# Nanobody changes against fatty acid-binding protein homolog 7

This site on fatty acid-binding protein homolog 7, from Rhabditomorpha, posed a mixed chemical problem: greasy side chains to cover, alongside charged groups and backbone that needed polar partners.

Target: MASMNDFIGRWKLVQTENFDEYMKEIGVGLITRKAAAHLKPILEIRLDGETWNFDQFSTFKNTKLSFKLGEEFVENSPDDRTYNSLFTFENGKLTHRQNKIKENHKSSVLTTWLENGKLIQTYQSGDVICRREWERE

Starting nanobody: QVQLVESGGGLVQAGGSLRLSCAASGSLSSFSPAGWYRQAPGKERELVAAINIRSDGYYYADSVKGRFTISRDNAKNTVYLQMNSLKPEDTAVYYCAAVKGGGIPDYWGQGTQVTVSS

Structures and outcomes were computed, not measured, with each effect judged by comparing predicted interfaces. Each design was built on the baseline, the best design so far, and compared with it. Numbering ran sequentially along each chain. Changed residues were always the binder's, and the residues they contacted were the target's.

## 1. Ala34→Gly, Ala50→Ser, Asn52→Pro

Ala34 in CDR1 grazed Ile31. In CDR2, Ala50 and Asn52 lay against Phe60, with Asn52 also hydrogen-bonding to its backbone.

The design came out far behind in the prediction, with no reliable pose. Proline could not donate that hydrogen bond, a possible cause, but no change was isolated.

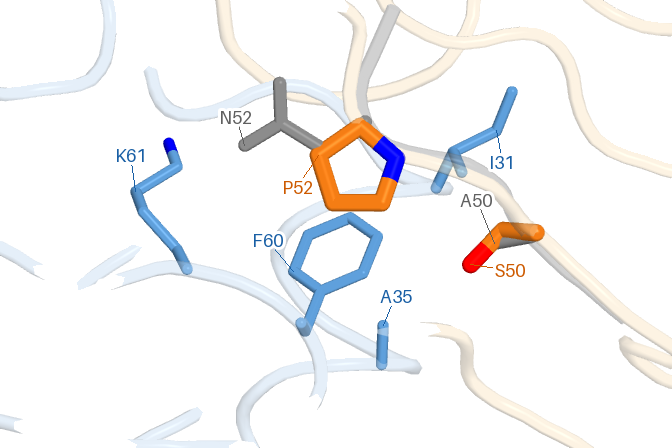
Asn52→Pro and Ala50→Ser overlaid on the baseline pose near target Ile31, Ala35 and Phe60, with old side chains gray, new ones orange and target residues blue. Dashes in these pictures mark polar contacts in a single prediction; the text follows the consensus of the predictions, so the two can differ.

## 2. Pro33→Glu, Gly57→Pro, Gly102→Ala

Pro33 in CDR1 rested on Ile31 and Phe60. Gly57 in CDR2 brushed Thr59 and Phe60, while Gly102 in CDR3 skirted Asp79 and Asp80.

This design ranked far lower and could not be placed confidently. Burying a charge between hydrophobic residues may have been costly, as may replacing two flexible glycines.

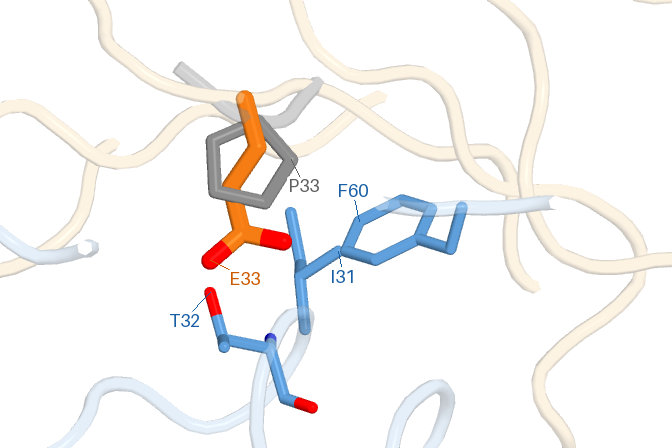
Pro33→Glu overlaid on the baseline pose beside target Ile31 and Phe60.

## 3. Tyr58→Asn

Tyr58 in CDR2 packed against Thr59 and hydrogen-bonded to it through its own backbone.

The change was expected to reduce affinity sharply, and the pose became uncertain. Asparagine offered less packing surface, but the contacts did not establish a cause.

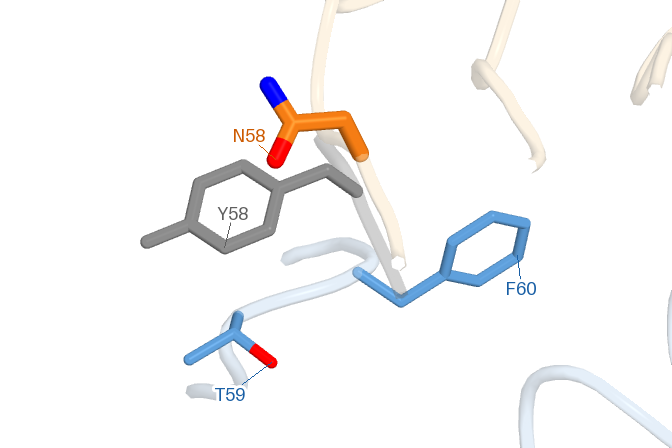
Tyr58→Asn beside target Thr59 and Phe60.

## 4. Val99→Glu

Val99 in CDR3 packed against Ile31, near the start of a target helix.

The design came out ahead in the prediction and became the baseline. Glu99 touched Gly29, Ile31 and Thr32, hydrogen-bonding to the Ile31 and Thr32 backbone and the Thr32 side chain. Its carboxylate probably capped the helix, whose first amide groups lacked helical partners. Binder Asp106 gave up its bond to Ile31, while framework Leu47 gained packing there.

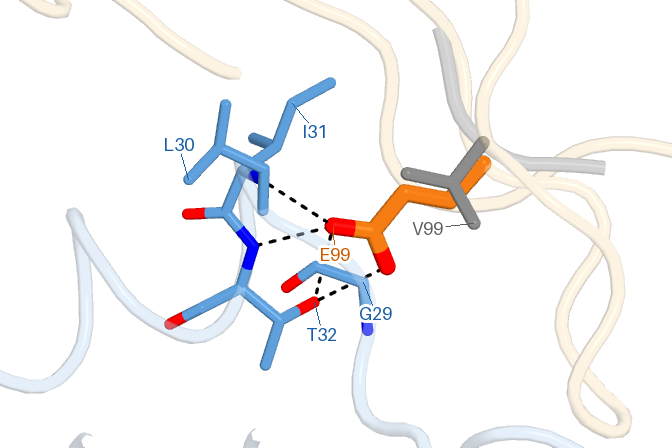
Val99→Glu beside target Gly29, Leu30, Ile31 and Thr32.

## 5. Gly35→Leu, Gly57→Asn, Tyr58→Asn

Gly35 in CDR1 barely reached Ile31, Gly57 brushed Thr59 and Phe60, and Tyr58 held Thr59.

The set was expected to hurt badly, and no dependable pose emerged. Asn58, already unfavorable alone, could have been enough to explain this.

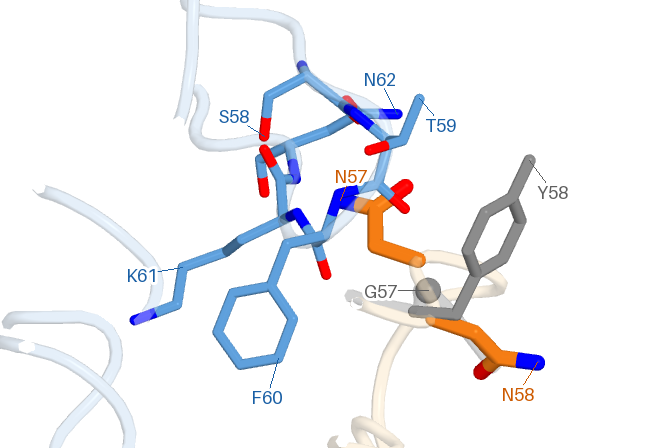
Gly57→Asn and Tyr58→Asn overlaid on the baseline pose near target Thr59, Phe60 and Lys61.

## 6. Ile51→Leu, Tyr58→Asp, Gly102→Leu

Ile51 in CDR2 grazed Phe60, and Tyr58 held Thr59. Gly102's backbone hydrogen-bonded to Asp79, Asn104 and His105.

The design ranked level with the baseline, which stayed. Leu51 remained peripheral, Asp58 kept the backbone bonds without the packing, and Leu102 traded its bonds for packing on Arg81 and His105. Gains and losses may have cancelled, though why position 58 tolerated aspartate here but not asparagine earlier was unclear.

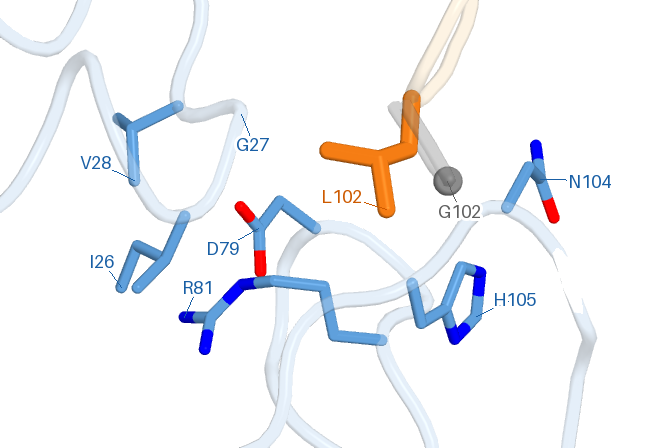
Gly102→Leu near target Asp79, Arg81, Asn104 and His105.

## 7. Leu28→Ile

Leu28 in CDR1 had no consistent contact with the target.

The prediction was essentially unchanged, and the baseline stood. Ile28 also stayed clear, as might be expected of a conservative change outside the interface.

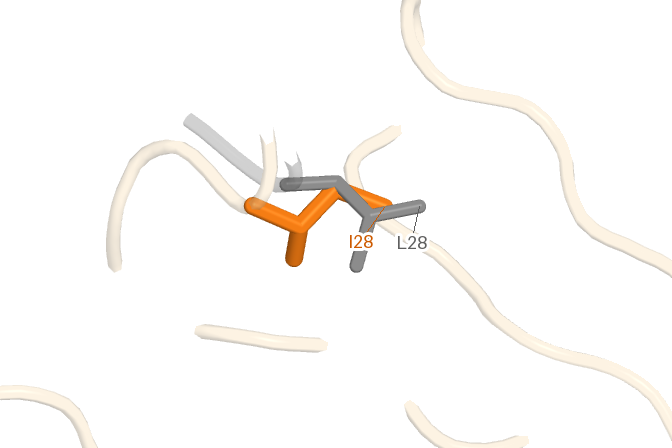
Leu28→Ile, with no target residue near enough to draw.

## 8. Gly35→Ser, Tyr59→Leu, Asp106→Thr

Gly35 grazed Ile31. Tyr59 in CDR2 packed on Ala35 and His38 and hydrogen-bonded to His38. Asp106 in CDR3 touched Gly29 and bonded to the Leu30 backbone.

This design ranked lower. Leu59 kept its packing, but both hydrogen bonds disappeared. Ser35 and Thr106 met Ile31, while framework Tyr37 and Leu47 lost contact with it, suggesting a disturbed fit around the helix.

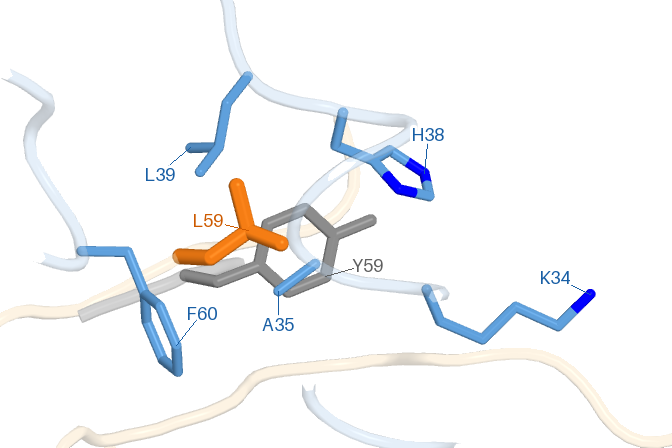
Tyr59→Leu beside target Ala35 and His38.

## 9. Pro33→Val, Tyr58→Thr, Ile104→Ser

Pro33 rested on Ile31 and Phe60, Tyr58 held Thr59, and Ile104 in CDR3 made no lasting contact.

Together the changes were expected to enhance affinity, and all were carried forward. Val33 covered the same hydrophobic pair, Thr58 kept only the backbone bonds, and Ser104 remained away from the target. No new contact explained the gain.

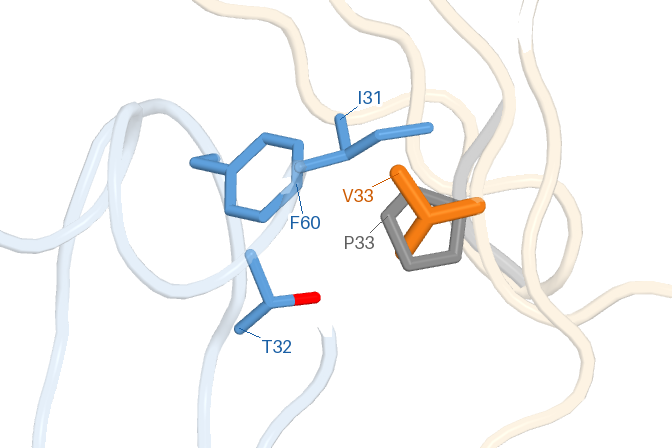
Pro33→Val beside target Ile31 and Phe60.

## 10. Thr58→Tyr, Gly101→Asn, Asp106→Glu

Thr58 bonded to Thr59 through its backbone. In CDR3, Gly101 only brushed Asp79, and Asp106 now barely reached Gly29 and Leu30.

The design ranked higher and became the baseline. Tyr58 regained its Thr59 packing and added a backbone bond to Phe60. Asn101 lay against Asp79 and Asp80, hydrogen-bonding to the latter, and the longer Glu106 packed on Leu30. Any of these could have contributed.

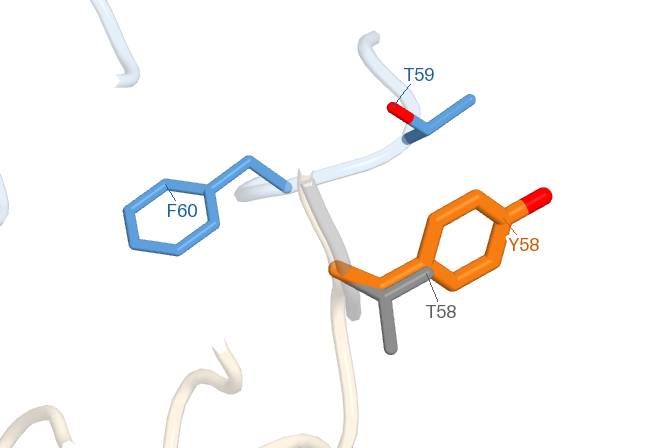
Thr58→Tyr beside target Thr59 and Phe60.

## 11. Glu106→Val

Glu106 lay against Leu30 on the helix.

The change was predicted to make little difference and was not kept. Val106 packed on Leu30 and Ile31, suggesting that the charge was dispensable here.

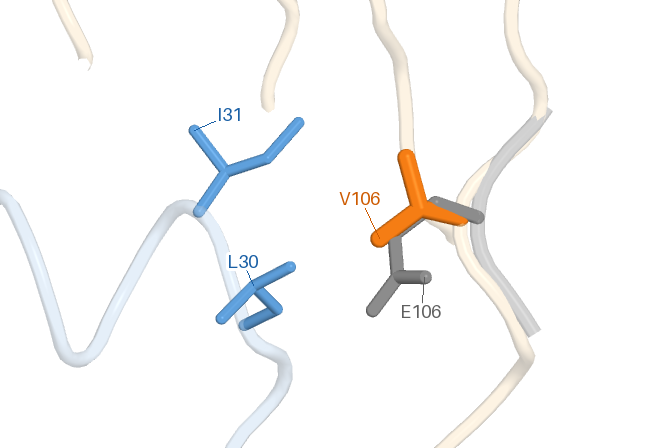
Glu106→Val beside target Leu30 and Ile31.

## 12. Asn101→Arg

Asn101 touched Asp79 and hydrogen-bonded to Asp80.

The design drew level in the prediction, so asparagine stayed. Arg101 formed a salt bridge with Asp80 but no longer packed on Asp79. The ion pair apparently offered no more than the neutral bond, perhaps because water competed for both charges.

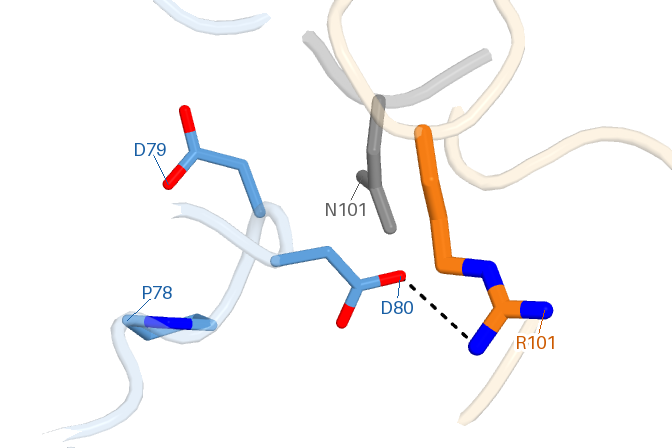
Asn101→Arg beside target Asp79 and Asp80.

## 13. Ala50→Val, Tyr58→Ile, Gly102→Leu

Ala50 now only grazed Ile31 and Phe60, Tyr58 held Thr59 and Phe60, and Gly102 skirted Gly27 and Asp79.

The design fell behind in the prediction. Val50 packed on Ile31, Ala35 and Phe60, and Leu102 on Gly27, Arg81 and His105. However, Ile58 lost the Thr59 packing and Phe60 bond, and binder Leu47 left Ile31. The added bulk may have displaced better contacts.

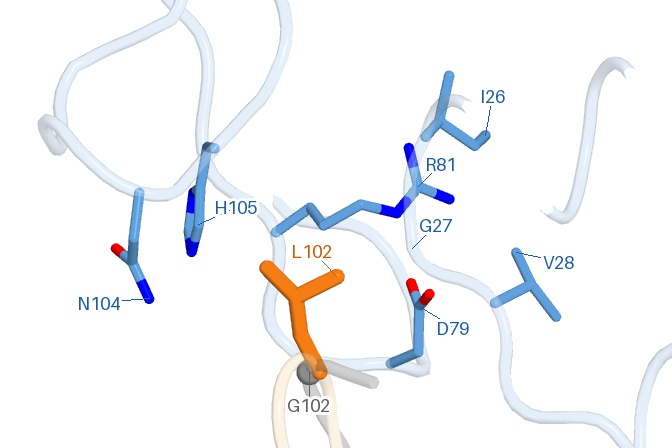
Gly102→Leu near target Gly27, Arg81 and His105.

## 14. Gly35→Ser, Ser55→Asp, Gly102→Lys

All three made only glancing contacts: Gly35 with Ile31, Ser55 in CDR2 with Phe60, and Gly102 with Gly27 and Asp79.

The combination was expected to hurt. Asp55 stayed peripheral, and Lys102 lay against Gly27, His105 and the like-charged Arg81. Ser35 again met Ile31 as binder Leu47 lost it, hinting at crowding.

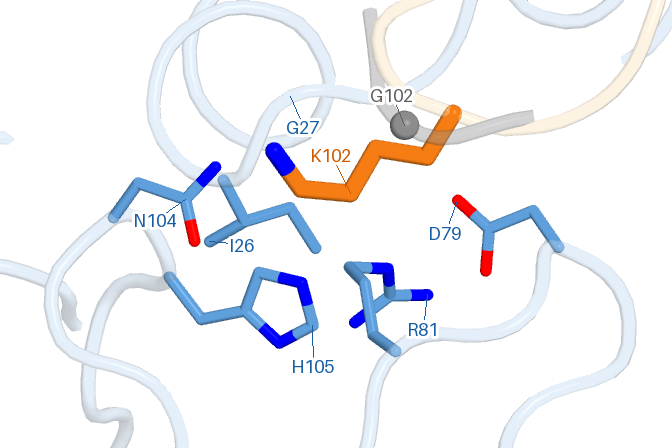
Gly102→Lys near target Gly27, Arg81 and His105.

## 15. Ala98→Ile

Ala98 in CDR3 barely reached Ile31.

The ranking hardly moved, and the baseline remained. Ile98 came no closer, so its bulk probably pointed elsewhere. Binder Leu47 lost its Ile31 packing here too, so that loss alone seemed insufficient to explain the lower-ranked designs.

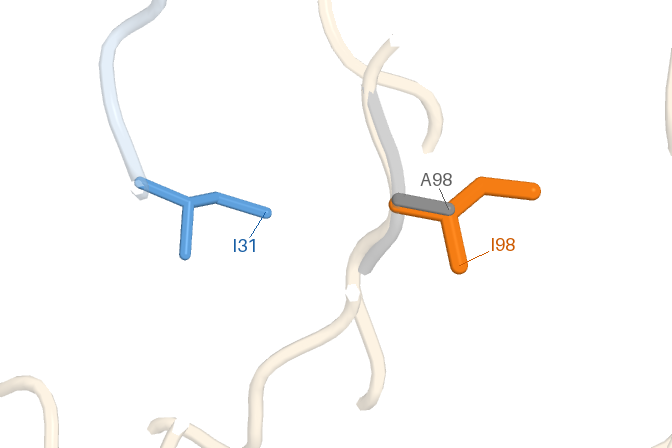
Ala98→Ile near target Ile31.

## 16. Ala50→Val, Asn52→Glu, Tyr58→Gly

Ala50 grazed Ile31 and Phe60, Asn52 packed on Phe60, and Tyr58 held Thr59 and Phe60.

These changes were expected to reduce affinity. Glu52 gained a salt bridge with Lys61, and Val50 again packed on Ile31, Ala35 and Phe60. Gly58 kept only the bonds to Thr59. Crowding at position 50 or a looser CDR2 may have outweighed the ion pair.

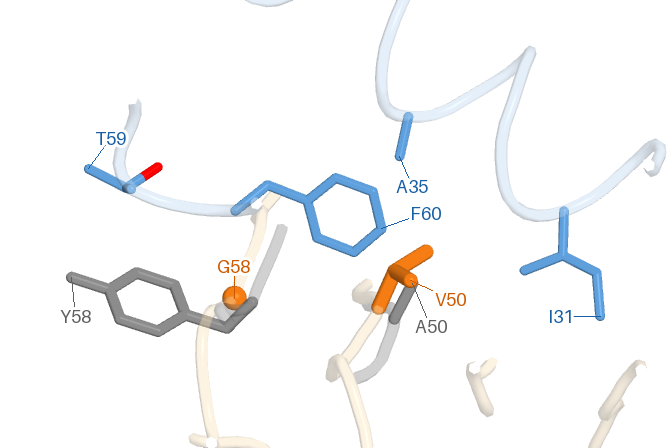
Tyr58→Gly and Ala50→Val near target Ile31, Ala35, Thr59 and Phe60.

## 17. Tyr58→Asp, Tyr59→Phe, Gly102→Ser

Tyr58 held Thr59 and Phe60, Tyr59 packed on Ala35 and His38, and Gly102 skirted Gly27 and Asp79.

The design ranked about even and was not adopted. Asp58 retained the backbone bonds and Phe59 the packing. Ser102 hydrogen-bonded to the Gly27 and Asp79 backbone, but binder Asn101 lost its hold on Asp79 and Asp80, possibly an even trade.

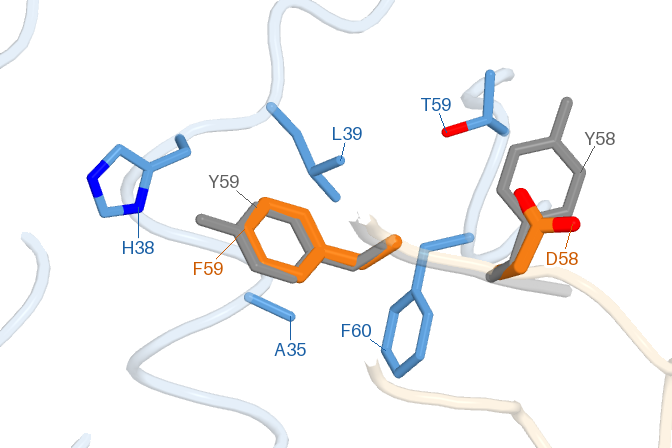
Tyr59→Phe and Tyr58→Asp near target Ala35, His38, Thr59 and Phe60.

## 18. Val33→Leu, Tyr58→Phe, Gly102→Asp

Val33 covered Ile31 and Phe60, Tyr58 held Thr59 and Phe60, and Gly102 sat near Gly27 and Asp79.

The prediction put this design far behind. Leu33 and Phe58 preserved their predecessors' contacts, but Asp102 pressed against Asp79. Repulsion between the carboxylates was a plausible cause, though it was not tested alone.

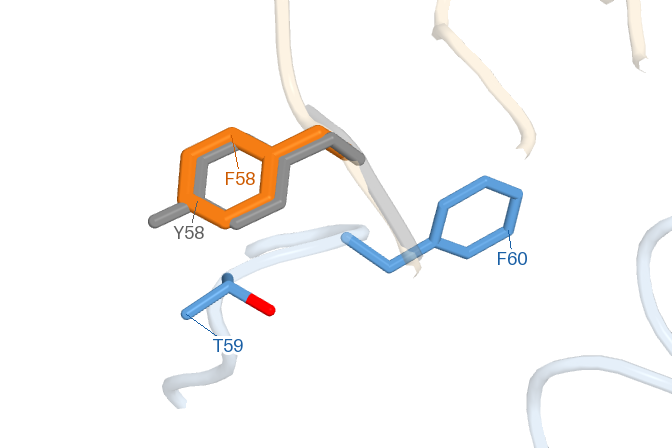
Tyr58→Phe beside target Thr59 and Phe60.

## The best design

Design 10 was the best overall, ranking far above the start with a confidently predicted interface. It carried Pro33→Val, Val99→Glu, Gly101→Asn, Ile104→Ser and Asp106→Glu.

Final nanobody: QVQLVESGGGLVQAGGSLRLSCAASGSLSSFSVAGWYRQAPGKERELVAAINIRSDGYYYADSVKGRFTISRDNAKNTVYLQMNSLKPEDTAVYYCAAEKNGGSPEYWGQGTQVTVSS

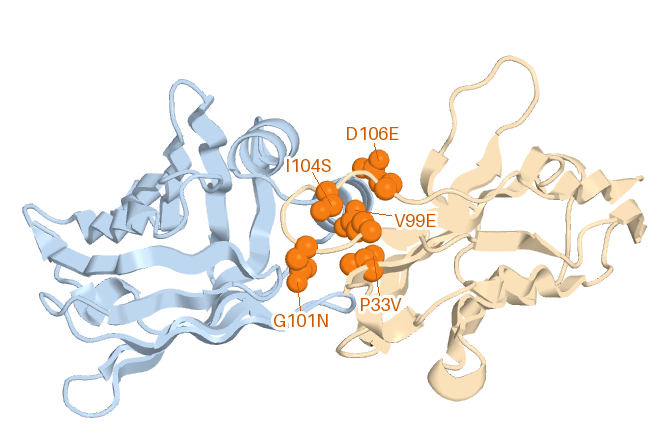
The final complex, with the target pale blue, the binder pale orange and side chains differing from the start as orange spheres.

## What this target wanted

The predictions favored glutamate at binder position 99, hydrogen-bonding to the start of the target's Leu30–Thr32 helix turn; this was the only gain traced to a single change. They also favored compact hydrophobic cover from binder Val33 over target Ile31 and Phe60, supported by binder Leu47 on the helix and Asn52 on Phe60.

Binder position 58 paired with target Thr59 through its backbone, and the best design placed tyrosine there. An aromatic ring at binder 59 suited target Ala35 and His38. Binder 101 took a hydrogen-bond donor, asparagine or arginine, facing target Asp80, and binder 106 took glutamate or valine against target Leu30.

The predictions disfavored asparagine at binder 58. Less certainly, because the changes came in groups, they argued against enlarging binder Gly35 or Ala50, against glutamate at 33 or proline at 52, and against charge at 102, especially an acid beside target Asp79.